This site on an HTH TetR-type domain-containing protein from Bacillota poses a problem of mixed chemistry: its helices expose methionines, leucines and aromatic rings, with polar and charged groups among them. A 67-residue minibinder must cover the nonpolar surface without stranding polar groups away from water.

Target: MDKKKRMTKENRRNHIINAAMERFLEASYHTTTTASIAKAAGISEVTLYRYFSSKEELFRAVIEPVLSESLEEIEENIQEESFDPTIKLKHIIKNRILFISKNHKMITLILRERKINPAIIPFDYIERTHSLLESAAEEAGIKIENKELTLRMLIGSIISFLYFPEKDSEKIEHYVNQLIVMLKNN

Starting binder: DEEREAARRFFERAIENGFPNAKGALFSYFFPQLAAGEDPESLIEEAAEYGPEQAELLRELIERIAE

Folding the sequences together gives this model.
């Protein structure tokens, strides 16, 4: 069935979001125009503006699923029962690496735009992620004598997977085991 | 700069402990310097002092950033 002919309003909205996502990833937020997105979606700019009042609103709709999924994953990991806080910390770090590796292009796009327009990404999302990692590390017995520096090394180690994405779960687990040993000796 | 020195020591400890692809430690040390506009060739030469694997990893990081 031809999607273009039979789309509901919700399906049309999602089609526009997907077209915008592809354009933003291919070029950048700043070089992508609403005209180019409308063309990619097979609609007029007038029609596009019926769904989104600005490029910024459309970009927020593009990134919201990634941000929402990330936060939900972290919250679910916190509720996970474990007798061993170190095992729990390893699962949190491993799942963060998997998520970042899976979504590395989208996350890179988000971070580049955040650098220019900080309001586009909720600040509390980043702070909440950092707080959750800090709490899990403390429960696992990682001393925070140089709290800022230790947390920076942990977060930097996870974020490096934006540039070195890895999907092999066993390689990630090995990496996380080594990371925990190094952090405990810090 | 305390942060730079701490990141350097973390990177050195990763190498000393036999942590073979010390990607996170390398990232934490070199990425801020790349972002600040330091000469990539000078940084690659510095990484090479720790071994050819480290220089290769940094070169890969630089290529990925350019993408």

All structures and outcomes here come from computation, and no affinity is measured. Each mutant is compared with the parent sequence, the best design up to that point. Residues numbered above 67 are the target's, and the rest are the binder's unless stated otherwise.

## Mutant 1: F19→I

Loop residue F19 rests on target Y175, Q178 and M182. Were the binder to take on F19→I, predicted binding would be essentially unchanged, so the parent sequence stays. I19 gives up Y175 while F10 gains L179, suggesting that the ring is dispensable here.

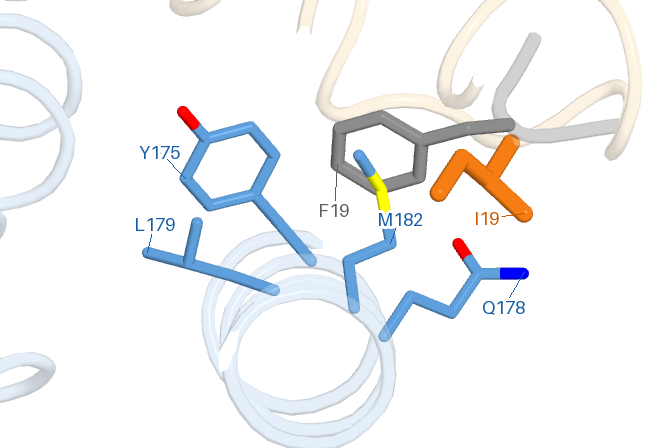
F19→I near target Y175, Q178, L179 and M182, with the old side chain gray, the new one orange and target residues blue. Here and below, any dashes link polar atoms that lie close in one sampled model; some don't hold up in repeat predictions, and the text doesn't count them.

## Mutant 2: N21→V

N21, in helix 2, only grazes target Y175. Modelling N21→V shows that it helps binding, and the edit is carried forward. V21 nestles against Y175, Q178, L179 and M182, a largely nonpolar patch that probably suits valine better than an amide. The E67 backbone also gains a hydrogen bond to R112.

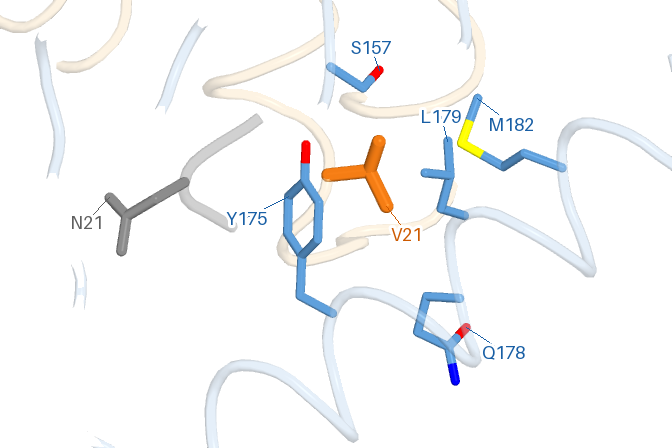
N21→V near target Y175, Q178, L179 and M182, with the old binder laid onto the new pose.

## Mutant 3: K23→M

K23, in helix 2, lies against target F164. The K23→M variant, modelled in complex with the target, is seemingly a much weaker binder and is dropped. M23 still meets F164, but contacts shift elsewhere: R13, for example, loses its hydrogen bond to the M182 backbone, while N17 and S28 gain others. The local packing does not explain the loss.

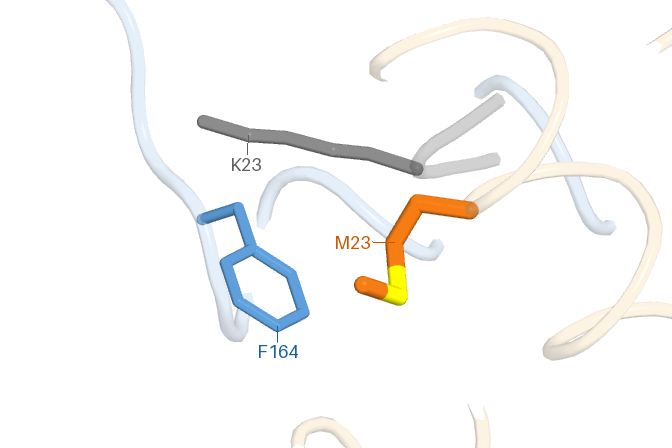
K23→M beside target F164.

## Mutant 4: E60→D/E67→F

E60, in helix 4, touches target F164, and the terminal E67 backbone hydrogen-bonds to R112. Swap in E60→D/E67→F and the binder ends up weaker in the prediction, so neither edit is kept. D60 retains F164, but F67 scarcely reaches R112 and F31 leaves Y163. New contacts with R152 apparently fail to compensate, and either edit could be responsible.

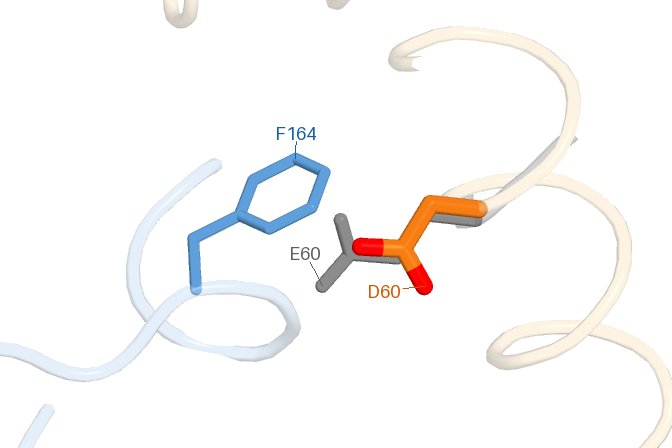
E60→D beside target F164.

## Mutant 5: R64→K/E67→R

R64, in helix 4, leans on target Y163, while E67 has its backbone bond to R112. Think of R64→K/E67→R as neutral for predicted binding; the parent sequence stands. K64 adds a hydrogen bond to the Y163 backbone, and R67 bonds to the backbone of target A27. R67 also brings positive charge against R112, which may offset these gains.

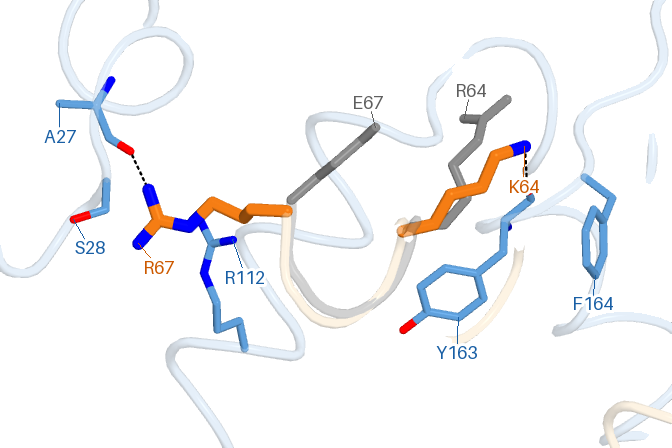
R64→K/E67→R near target A27, S28, R112, Y163 and F164.

## Mutant 6: E3→F/R64→N

E3, in helix 1, touches target L149 and forms a salt bridge with R152; R64 rests on Y163. Were the binder to adopt E3→F/R64→N, the expected result would be improved binding, and both edits enter the parent sequence. F3 trades the salt bridge for aromatic packing against L149 and R152. N64 keeps the Y163 contact and hydrogen-bonds to its backbone. Both are plausible gains, but neither is isolated.

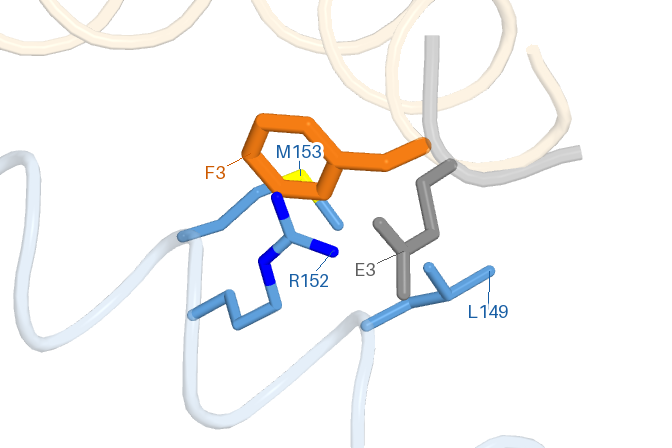
E3→F near target L149, R152 and M153.

## Mutant 7: E2→K

E2, at the start of helix 1, contacts target L149. Evaluated computationally, E2→K neither helps nor hurts binding and is not retained. K2 hardly touches L149, so both that contact and the sign of the charge seem to matter little.

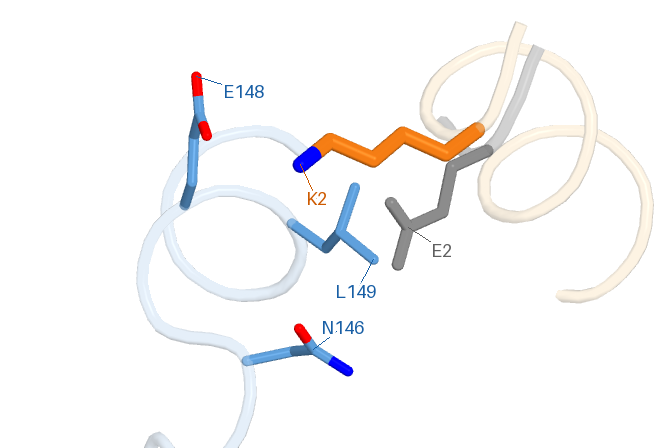
E2→K near target N146, E148 and L149.

## Mutant 8: L61→E

L61, in helix 4, sits against target Y163 and F164. Modelled with the target, the L61→E variant appears a far weaker binder and is discarded. No reliable pose emerges, so its contacts cannot be read. A carboxylate probably pays heavily for leaving water to occupy leucine's place against these rings.

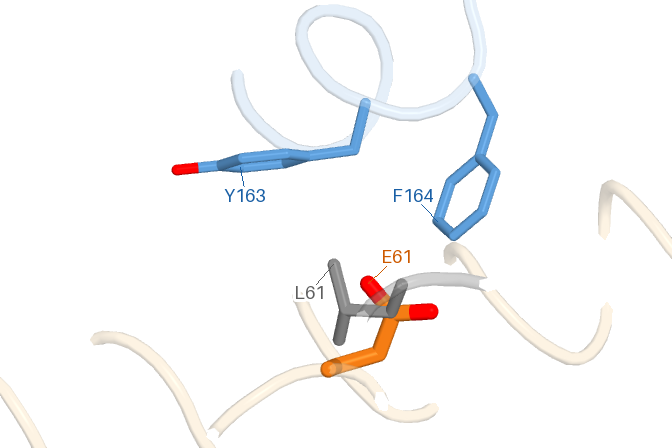
L61→E beside target Y163 and F164.

## Mutant 9: K23→M

K23 still lies on target F164 in a parent sequence that now includes F3 and N64. Swap in K23→M here and the binder again ends up much weaker in the model; lysine stays. M23 reaches F161 as well as F164, so extra nonpolar contact is insufficient. Lysine's charge may matter, though the contacts do not show how.

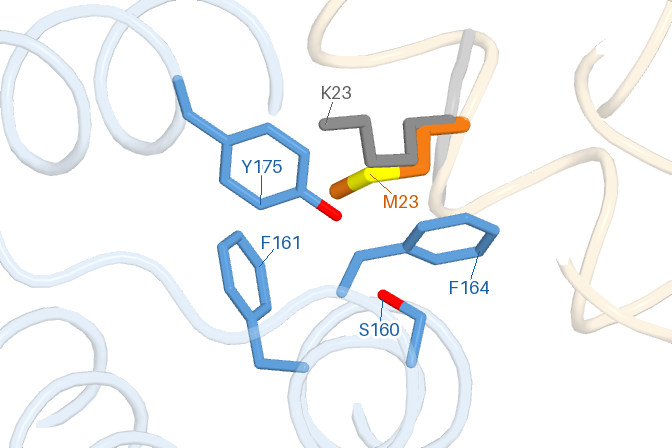
K23→M near target S160, F161, F164 and Y175.

## Mutant 10: F3→E/V21→N

F3 covers target L149 and R152, and V21 meets Q178, L179 and M182. Think of the double reversion F3→E/V21→N as a predicted downgrade to binding, which is not kept. E3 restores the salt bridge but leaves L149, N21 merely brushes Y175, and P20 loses Y175. The salt bridge apparently cannot repay the combined loss of packing.

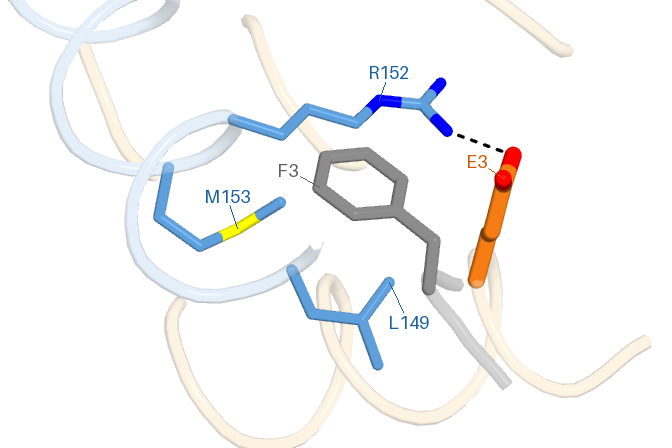
F3→E near target L149, R152 and M153.

## Mutant 11: F3→S/A7→Y

In helix 1, F3 lies on target L149 and R152, while A7 just reaches M153. Taking on F3→S/A7→Y would bring a large predicted loss of binding, so the parent sequence holds. S3 is nearly out of contact, whereas Y7 meets L149, R152 and M153 and hydrogen-bonds to R152. A ring one turn along seems no substitute for F3, although Y7 could itself be harmful.

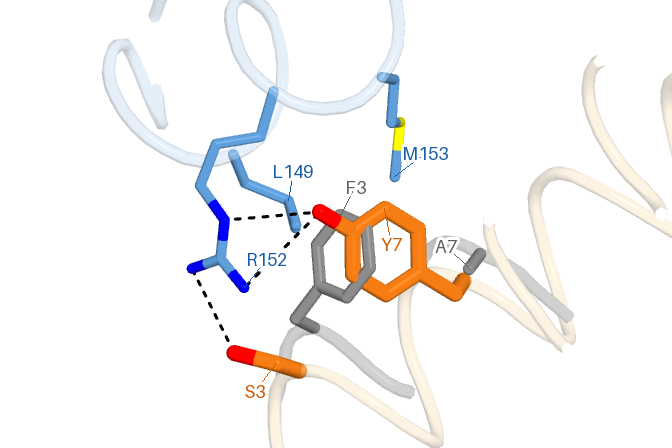
F3→S/A7→Y near target L149, R152 and M153.

## Mutant 12: N64→V

N64 contacts target Y163 and hydrogen-bonds to its backbone. When evaluated, N64→V sharply hurts computed binding and is rejected. V64 still touches Y163, but its side chain cannot donate the bond, and P20 loses Y175. A polar donor seems preferable, though K64 made such a bond without a net gain in mutant 5.

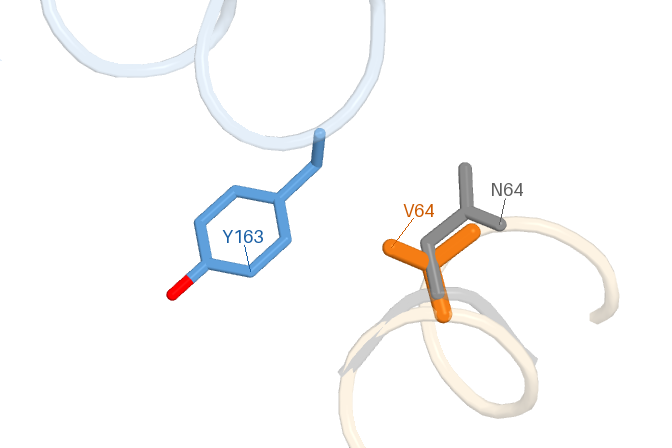
N64→V beside target Y163.

## Mutant 13: V21→N/I65→Q

V21 sits on target Q178, L179 and M182, and I65, in helix 4, on Y163. The modelled V21→N/I65→Q variant is seemingly a much weaker binder and is set aside. N21 contacts only Y175, which P20 loses, and Q65 skims R112 and Y163. Amides probably serve these patches poorly, but the blame cannot be divided.

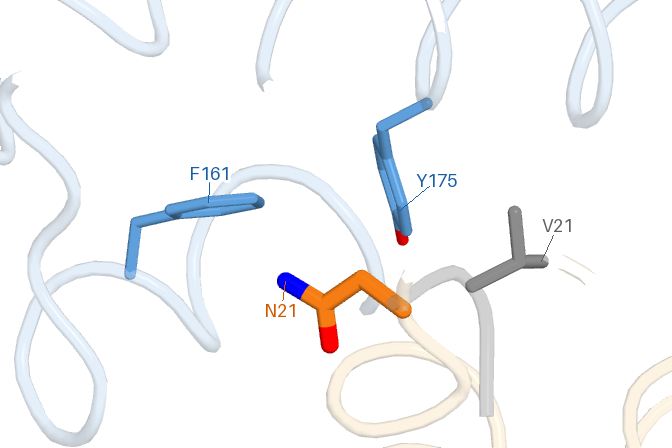
V21→N near target F161 and Y175, with the old binder laid onto the new pose.

## Mutant 14: L57→N/L61→A

In helix 4, L57 grazes target F164, while L61 engages both Y163 and F164. Swap in L57→N/L61→A and the binder is predicted to end up far weaker; both leucines stay. N57 and A61 each touch F164, but A61 falls short of Y163. Together with L61→E, this suggests that position 61 needs nonpolar bulk, although N57 may contribute to the loss.

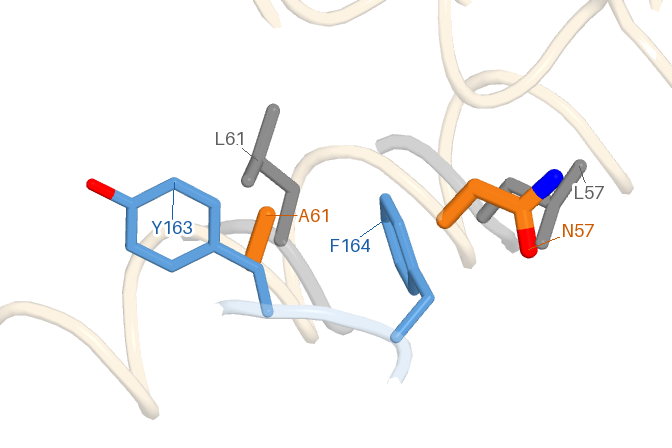
L57→N/L61→A beside target Y163 and F164.

## Mutant 15: S28→N

S28, in helix 2, makes only glancing contact with target M153, G156 and S157. Think of S28→N as a predicted upgrade to binding, which joins the parent sequence. N28 fits against M153 and G156 and hydrogen-bonds to S157 and the M153 backbone. The longer amide probably reaches polar partners that serine engages poorly.

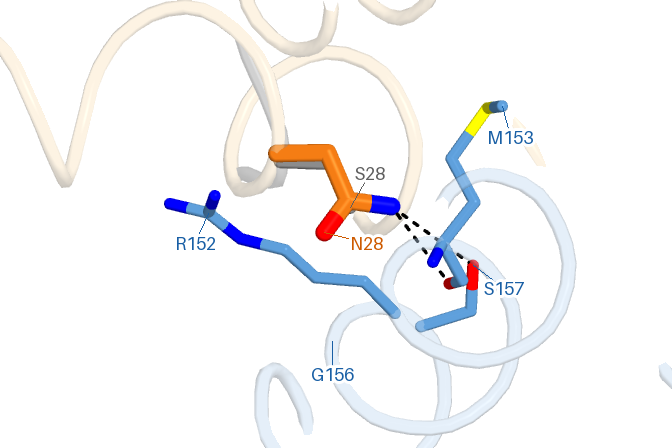
S28→N near target R152, M153, G156 and S157.

## Mutant 16: R13→H/E67→Y

R13, in helix 1, lies along target M182 and hydrogen-bonds to its backbone and to N186; the E67 backbone bonds to R112. Were the binder to take on R13→H/E67→Y, modelled binding would decline, so neither edit is adopted. H13 keeps only the packing, and Y67 is almost clear of R112. The lost hydrogen bonds are a likely cause, with neither edit isolated.

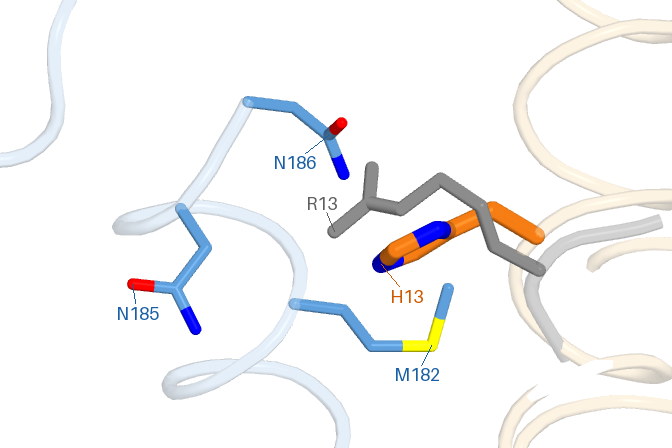
R13→H near target M182, N185 and N186.

## Mutant 17: E2→P

E2 remains against target L149. On evaluation, E2→P neither helps nor hurts predicted binding, leaving the parent sequence unchanged. P2 keeps the L149 contact, and proline is often tolerated at the start of a helix. As with lysine, the position appears permissive.

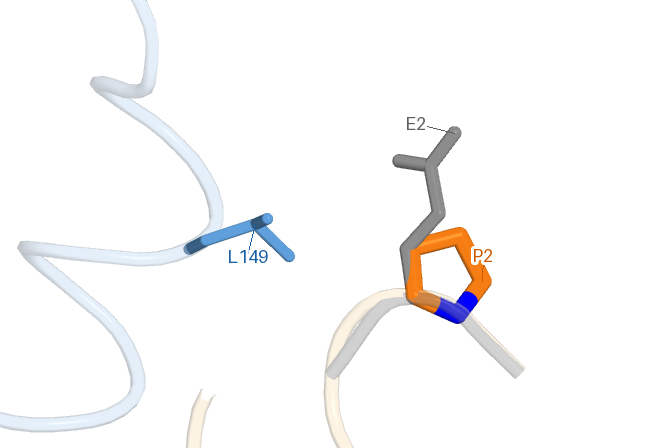
E2→P beside target L149.

## What the target wants from a binder

The best design carries E3→F/N21→V/S28→N/R64→N. It is predicted to bind far better than the starting binder, with a confidently modelled interface.

Best design: DEFREAARRFFERAIENGFPVAKGALFNYFFPQLAAGEDPESLIEEAAEYGPEQAELLRELIENIAE

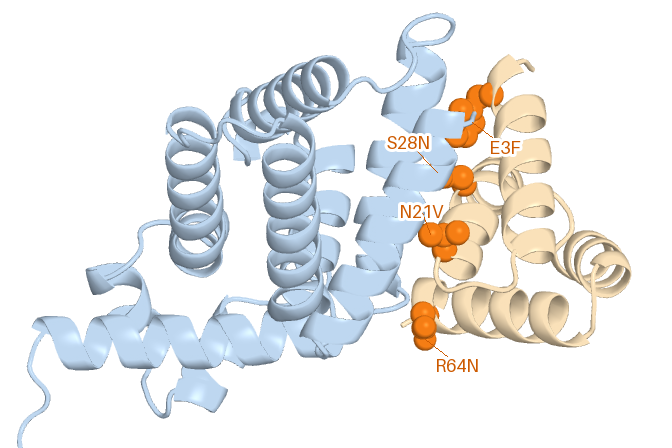
The whole final complex, target pale blue and binder pale orange, with side chains that differ from the start as orange spheres.

The predictions favor nonpolar side chains matched to each patch: valine at 21 against target Y175, Q178 and L179, leucine at 61 against Y163 and F164, and, on evidence from paired edits, phenylalanine at 3 over L149, R152 and M153 and isoleucine at 65 on Y163. F10 on M153, L179, M182 and L183, F27 along G156, I159, S160 and Y163, and F31 on Y163 also carry the modelled interface, though none is varied.

Polar residues are favored where they find partners: asparagine at 28 for S157 and the M153 backbone, asparagine at 64 for the Y163 backbone and, less certainly, arginine at 13 for N186 and the M182 backbone. Lysine is preferred to methionine at 23, while positions 2 and 19 tolerate the substitutions tried.

The predictions argue against glutamate at 61, valine at 64 and methionine at 23. Paired edits also caution against shrinking positions 3 or 61, placing amides at 21 or 65, and putting an aromatic residue at 67, where the backbone bond to target R112 is then lost.